# Designing a minibinder for coatomer subunit zeta

The target is coatomer subunit zeta from Chlamydomonadales.

Target sequence: MDAGRIHCFLVSTRGGDVIYERFFDRFTELEKAEIRAAFSTASNNVRMPVNQEQDFIAPYKLTRFAFIPVADTVFYLLGSGEYDEVGLVEVLRVIIQVLKDVLGKVPSPGLMLDKYSKVALVVDEVINEGLLEAVDKEAIKKGIKGKAAWE

Starting binder sequence: SAEQVRRVEGGLEEEHRELGEDVRRMSPEQARRRAERAAAHYQKLVETETVPGHRQAFRETKERVRRKYLN

A model of the two together, with the target as the first chain:
Amino acid sequence: MDAGRIHCFLVSTRGGDVIYERFFDRFTELEKAEIRAAFSTASNNVRMPVNQEQDFIAPYKLTRFAFIPVADTVFYLLGSGEYDEVGLVEVLRVIIQVLKDVLGKVPSPGLMLDKYSKVALVVDEVINEGLLEAVDKEAIKKGIKGKAAWE
Amino acid sequence: SAEQVRRVEGGLEEEHRELGEDVRRMSPEQARRRAERAAAHYQKLVETETVPGHRQAFRETKERVRRKYLN
């Protein structure tokens, strides 16, 4: 059975400006542009509530992605194989919760840019080269602390 | 965008200031290990970041850490 992969993690403003992105495969610039456009199209085709973190799912070619609005941002995760819709949503929720803890408040575009290196560290701790490294919030935070806090 | 790059740069400047405050409270051995891990973290960001302005900001921050704390 194909274990699957995570292909892309992206955070944008609700207006579509990319704040943070990681592509975990060797995509061409055209393929990256197609993925970004698919994310934007899907989120523009639904009514994303402003006061709840509702999850959404959309297809992309032979894969799928999940997206979740968080205040003025939208978080996206594209995956394939065993990373089904439920799994992608669960990974996004873990990342979002760890970011809230690490950043100290609800992520916003400015906050994520102000603490950009911390955002990148969280993502790297959860996803390593397209595979999940850690999915338990406490394990993720401990791993980050070991790398950032430095005993 | 240029606005985003400036904001990322500002955040990295603040992180560097915080590093200096932390290091003053550490033994020389602990301070060196702290600086080495910070430099390694910024190097990893250089290797994975695709936005040129963000990548350059990480590179400059890494070099500043090395110059000030690691010689």

All structures and binding outcomes here are computed predictions, and none has been measured experimentally.

## The first helix and the loop

The mutation G11K is examined in the starting binder, our initial template, where Gly11 only grazes the target's Asp114. Predicted binding is sharply diminished. No reliable binding pose emerges. Although lysine could in principle pair with aspartate, this spot may lack room for a long side chain.

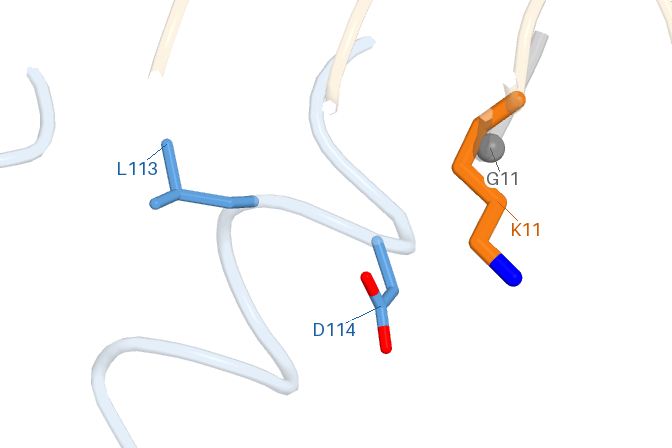
G11K near the target's Leu113 and Asp114, with the old side chain in gray, the new one in orange and target residues in blue. Here and below, any dashes link polar atoms that lie close in one sampled model; some don't hold up in repeat predictions, and the text doesn't count them.

V51N changes a binder loop residue that has no lasting contact with the target. The binding outlook is likely positive, and this mutant becomes the template. Asn51 makes no lasting contact either, although the binder's distant Arg34 now rests against the target's Ala149. A polar residue may suit the loop better, but the contacts do not clearly explain the gain.

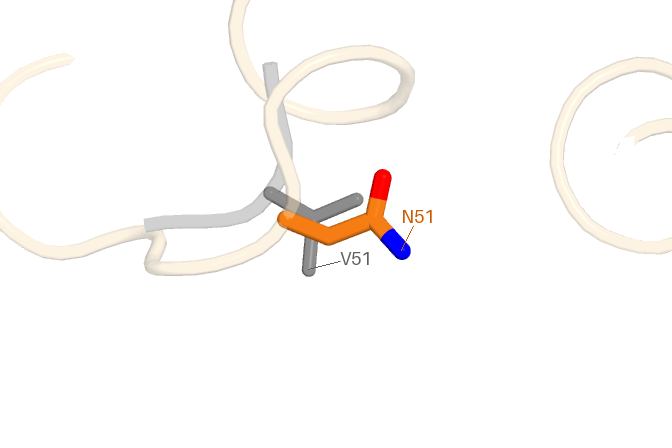
V51N, with no target residue near enough to be drawn.

## Around the target's Leu113 and Tyr116

The next mutant combines Q4M and H54R. The binder's Gln4 hydrogen-bonds to the backbone of the target's Val18 and lies against Leu113, while His54 both touches and hydrogen-bonds to the target's Tyr116. The pair is expected to raise affinity, and both mutations enter the template. Met4 gives up the hydrogen bond but offers Leu113 a hydrophobic partner. Arg54 keeps the Tyr116 interactions and also reaches the backbone of the target's Ile19, presumably thanks to its length. This mutant alone cannot divide the credit.

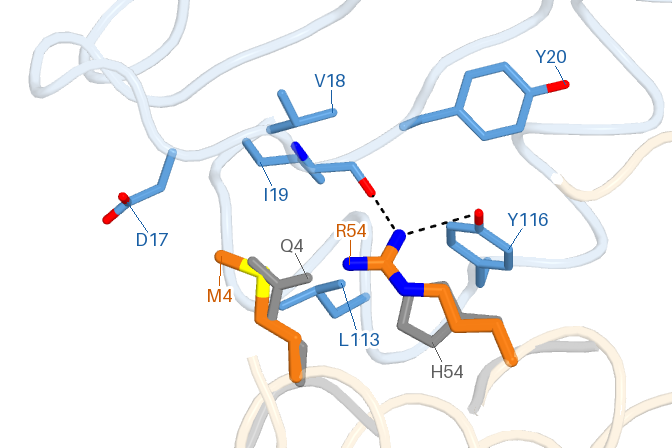
Q4M and H54R among the target's Val18, Ile19, Leu113 and Tyr116.

Here R7H and R54V are examined together. The binder's Arg7 lies across the target's Gly110, Leu113 and Asp114, forming a salt bridge with the aspartate, while Arg54 links Ile19 and Tyr116. Predicted binding is diminished, so the template stands. His7 touches the same residues and hydrogen-bonds to Asp114 and the Gly110 backbone, but the salt bridge is gone. Val54 touches Tyr116 but has no polar group for hydrogen bonding. Either loss could be responsible.

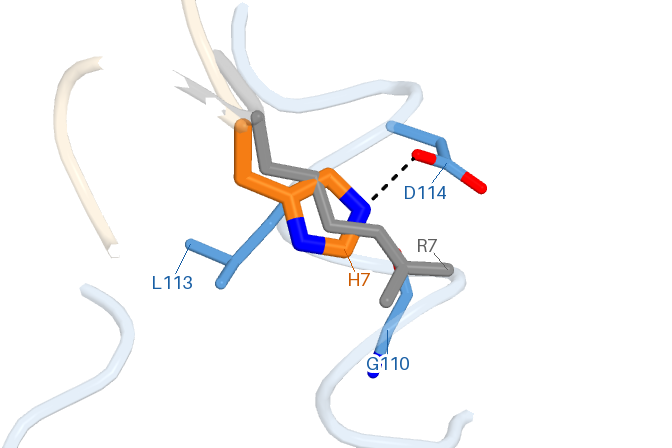
R7H beside the target's Gly110, Leu113 and Asp114.

## Charged residues of the first two helices

R7K alters the binder's salt-bridge partner for Asp114, and the accompanying R37E replaces an arginine that brushes the target's Gly146. The binding outlook is likely strongly negative, and both are discarded. The mutant finds no dependable pose. Lysine keeps the charge but lacks arginine's broad, flat hydrogen-bonding group, while glutamate reverses the charge at position 37. Their effects cannot be separated.

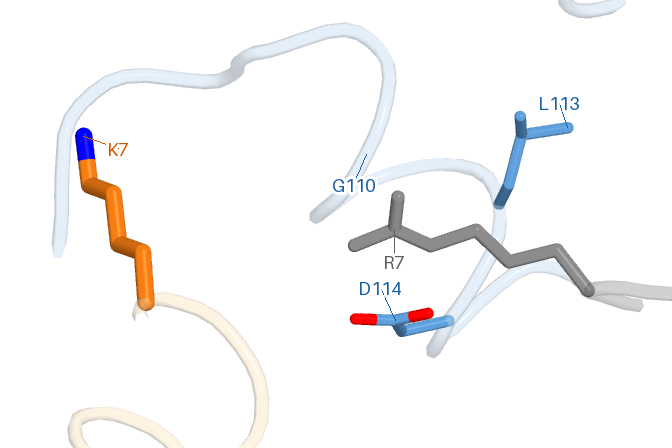
R7K laid onto the template's pose, near the target's Gly110, Leu113 and Asp114.

D22I replaces a binder aspartate in only light contact with the target's Trp150 and Glu151. It is expected to lower affinity greatly and is not kept. The binder adopts a different pose, in which Ile22 has no consistent partner. The slight original contacts do not explain so large an effect.

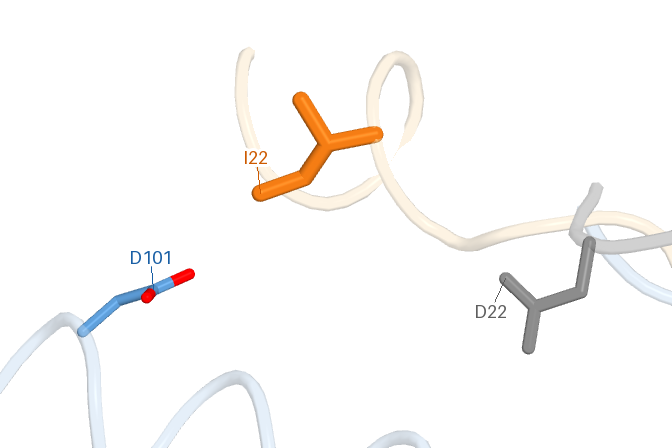
D22I, with the old binder laid onto the new pose and the target's Asp101 drawn.

## The third helix

R54A shortens the binder arginine that hydrogen-bonds to the target's Ile19 backbone and Tyr116. Predicted binding is weakened, and Arg54 stays. Ala54 has no sustained contact with the target. This single mutation shows that the arginine contributes in the model, probably through its reach and polar tip, which valine also lacks.

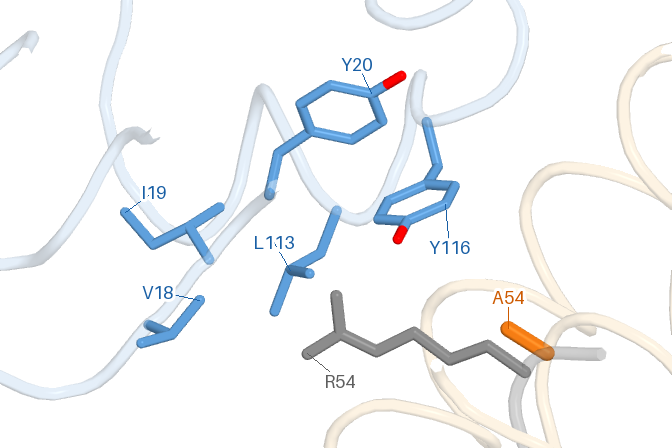
R54A facing the target's Val18, Ile19 and Tyr116.

In F58I, the binder residue replaced is a phenylalanine resting on the target's Tyr116. The outlook for binding is favorable, and Ile58 joins the template. It only skims Tyr116, but contacts appear elsewhere: the binder's Glu15 meets Ala149, His41 hydrogen-bonds to the Ser117 backbone, and Leu45 meets Ala120. Removing the bulky ring may let the helices settle better against the target.

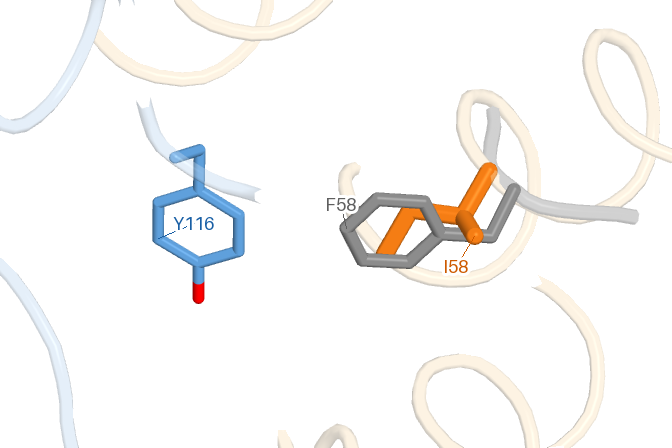
F58I next to the target's Tyr116.

## The central surface and the target's C-terminal tail

R37Y is paired with E49Y. In the template, Arg37 touches the target's Gly146 and hydrogen-bonds to its backbone, while Glu49 touches and hydrogen-bonds to Tyr116. The pair is expected to lower affinity severely and is set aside. No trustworthy pose is found. Rigid rings may be unable to reproduce the hydrogen bonds of these flexible, charged side chains, though either mutation could dominate.

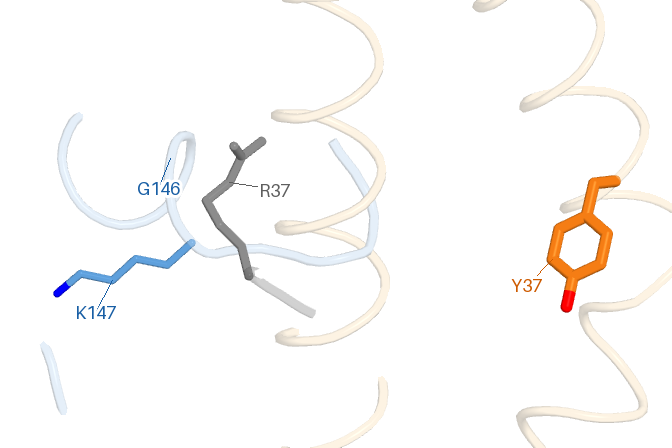
R37Y laid onto the template's pose, near the target's Gly146 and Lys147.

Here V8A is examined, at a binder valine nestled against the target's Leu113 and Tyr116. Predicted binding drops steeply, so Val8 remains. Ala8 retains only the Tyr116 contact. The binder's Met4 now reaches Val18 and Ile19, but Glu15 loses Ala149. Valine's branched side chain probably fills a hydrophobic space that alanine leaves partly empty.

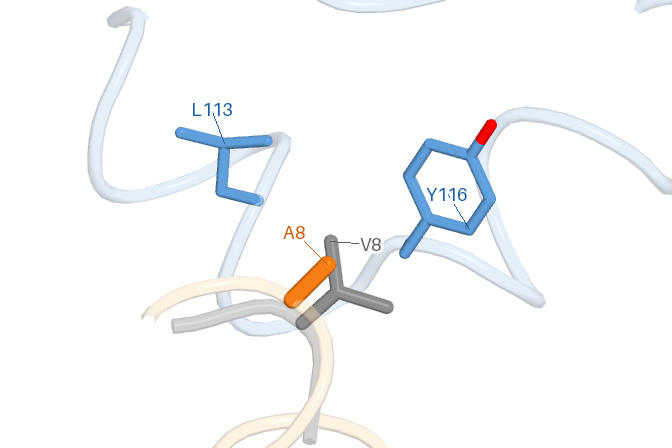
V8A beside the target's Leu113 and Tyr116.

R34G removes a binder side chain that hydrogen-bonds to the backbone of the target's Ala148, Ala149 and Glu151 and lies against Glu151. The binding outlook is likely very poor, and the template is unchanged. The mutant has no convincing pose. Arginine appears to clasp the target's tail, which glycine cannot do, and glycine may also destabilize the binder's second helix.

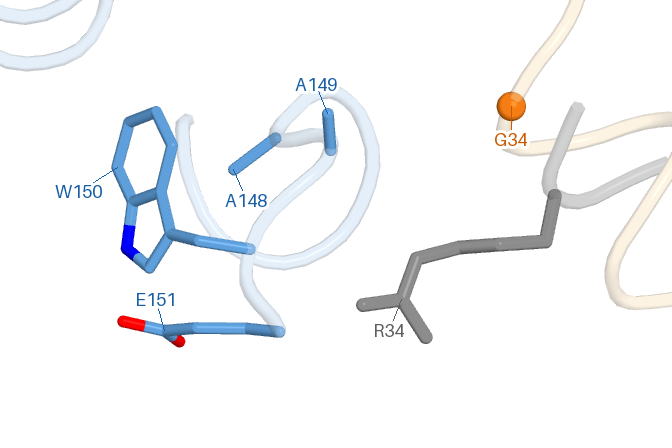
R34G laid onto the template's pose, near the target's Ala148, Ala149, Trp150 and Glu151.

H41K replaces a binder histidine that sits on the target's Ser117 and Leu121 and hydrogen-bonds to the Ser117 backbone. It is expected to leave affinity roughly intact, and the template keeps His41. Lys41 only brushes Ser117 and Trp150, while the binder's Glu15 loses Ala149 and Arg37 loses its hydrogen bond to Gly146. The contacts do not explain this tolerance, but those particular interactions appear dispensable.

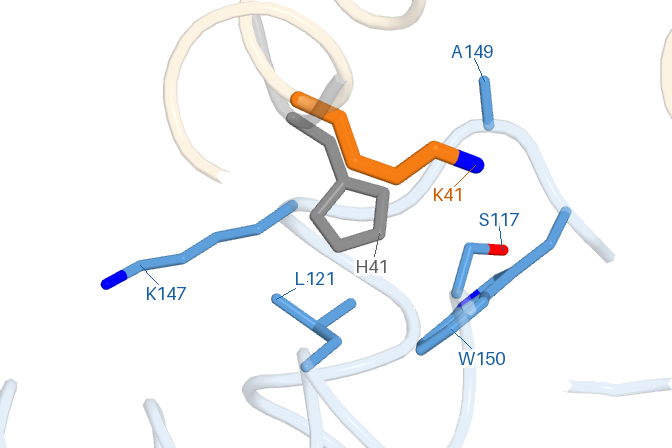
H41K near the target's Ser117, Leu121 and Trp150.

T48V is examined where the binder's Thr48 leans on the target's Arg22. Predicted binding is essentially unaffected, and the mutation is not adopted. Val48 makes the same contact, although the binder's Thr50 no longer rests on the target's Glu21. Valine and threonine are similar in shape, which suggests that shape matters more here than the hydroxyl.

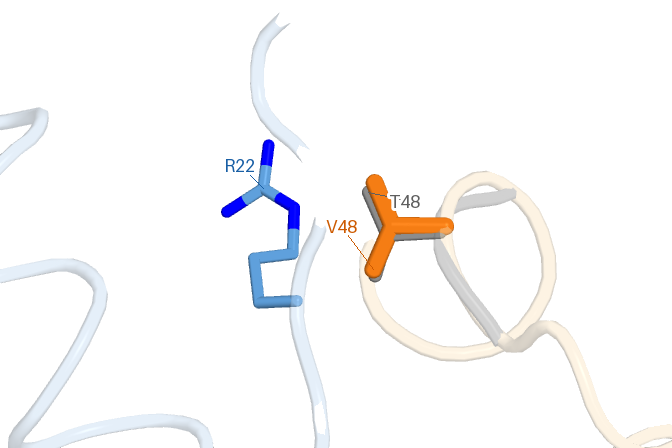
T48V against the target's Arg22.

## Facing the target's Asp114, Ser117 and Ala149

R7I changes only the binder arginine that spans Gly110, Leu113 and Asp114. The binding outlook is likely strongly negative, and Arg7 is retained. No reliable pose is obtained. Isoleucine offers hydrophobic surface but no partner for Asp114. The milder decline of the His7 mutant, which still hydrogen-bonds there, fits a need for a well-placed polar group. The Lys7 mutant, with its second mutation, cannot settle whether charge alone suffices.

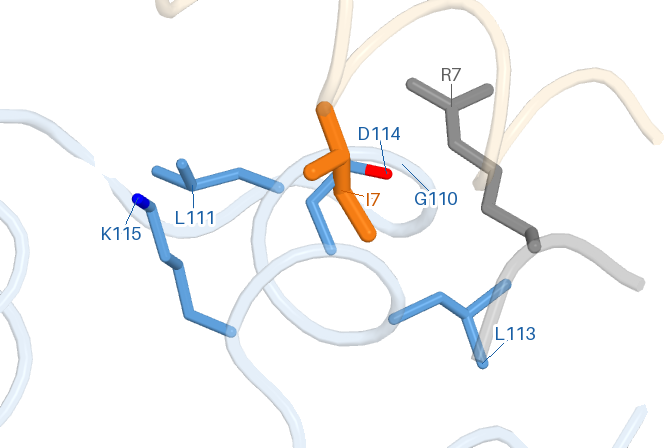
R7I laid onto the template's pose, near the target's Gly110, Leu113 and Asp114.

E15Y and R37L are made together. The binder's Glu15 hydrogen-bonds to the target's Ser117 and touches Ala149, while Arg37 holds the Gly146 backbone. The pair is expected to lower affinity markedly and is not carried forward. The complex has no well-defined pose. Tyrosine may crowd the space by Ser117, and leucine's side chain cannot hydrogen-bond. Since the H41K mutant tolerates losing the Gly146 bond, that loss alone is an unlikely explanation.

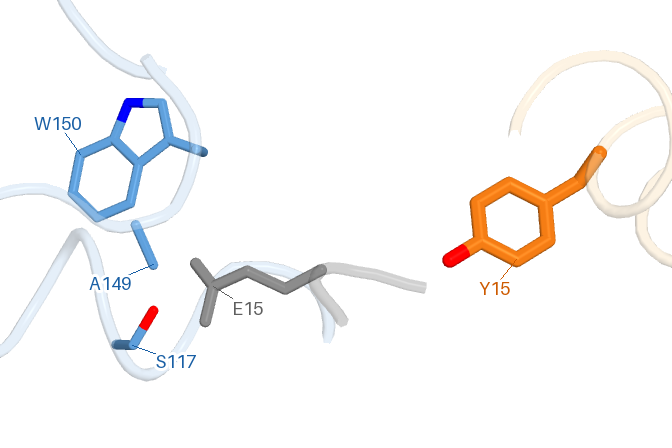
E15Y laid onto the template's pose, near the target's Ser117, Ala149 and Trp150.

Here E15V is examined with R34M, altering the binder's links to Ser117 and to the backbone of the target's tail. Predicted binding is greatly diminished, and the template stands. Again no pose can be assigned with confidence. Methionine preserves much of arginine's length, but neither new side chain can replace the original hydrogen bonds. This fits the R34G result, though the share due to Val15 is unknown.

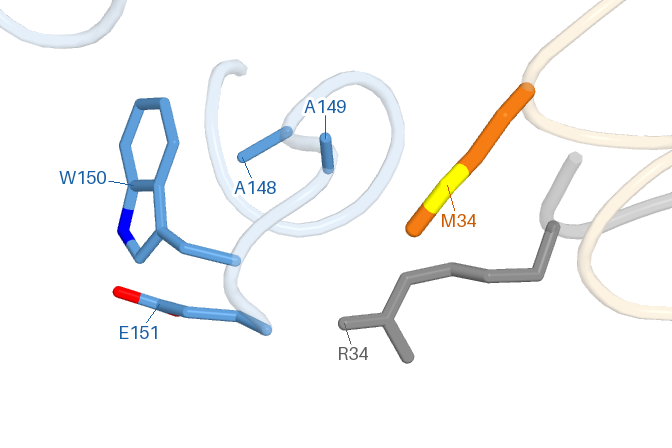
R34M laid onto the template's pose, near the target's Ala148, Ala149, Trp150 and Glu151.

## What the target wants from a binder

The best design carries Q4M, V51N, H54R and F58I. Its interface is modelled with confidence, and it is predicted to bind far better than the starting binder.

Final binder sequence: SAEMVRRVEGGLEEEHRELGEDVRRMSPEQARRRAERAAAHYQKLVETETNPGRRQAIRETKERVRRKYLN

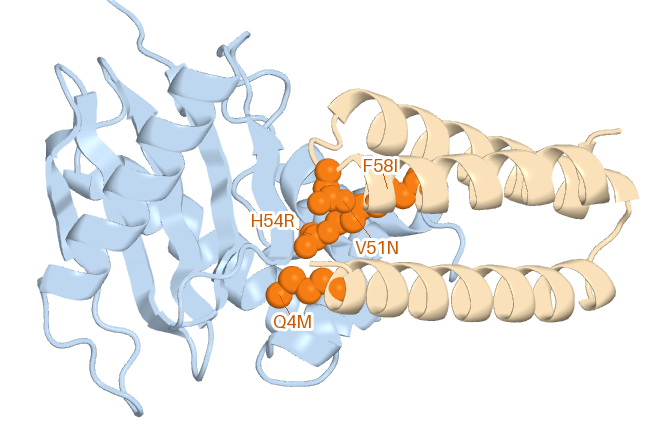
The final complex, with the target in pale blue, the binder in pale orange and side chains that differ from the start as orange spheres.

The predictions favor a hydrophobic contact framed by polar anchors. The binder's Val8 needs enough bulk to reach the target's Leu113 and Tyr116. Arg7 pairs with Asp114, Arg34 holds the backbone of the target's tail, and Arg54 joins Tyr116 to the backbone of Val18 and Ile19. Single mutations support each of these positions. The binder's Glu15, Arg37 and Glu49 also form hydrogen bonds and seem worth keeping, but they are changed only in double mutants.

Elsewhere in the binder, the predictions prefer isoleucine to phenylalanine at position 58 and asparagine to valine at 51. Met4 is compatible with the Leu113 surface, though its own benefit is untested. Position 41 tolerates lysine, and position 48 valine. The changes to avoid are shrinking Val8, stripping the polar tips from the anchoring arginines, and placing lysine at 11 or isoleucine at 22, where the original residues hardly touch the target yet appear to matter greatly.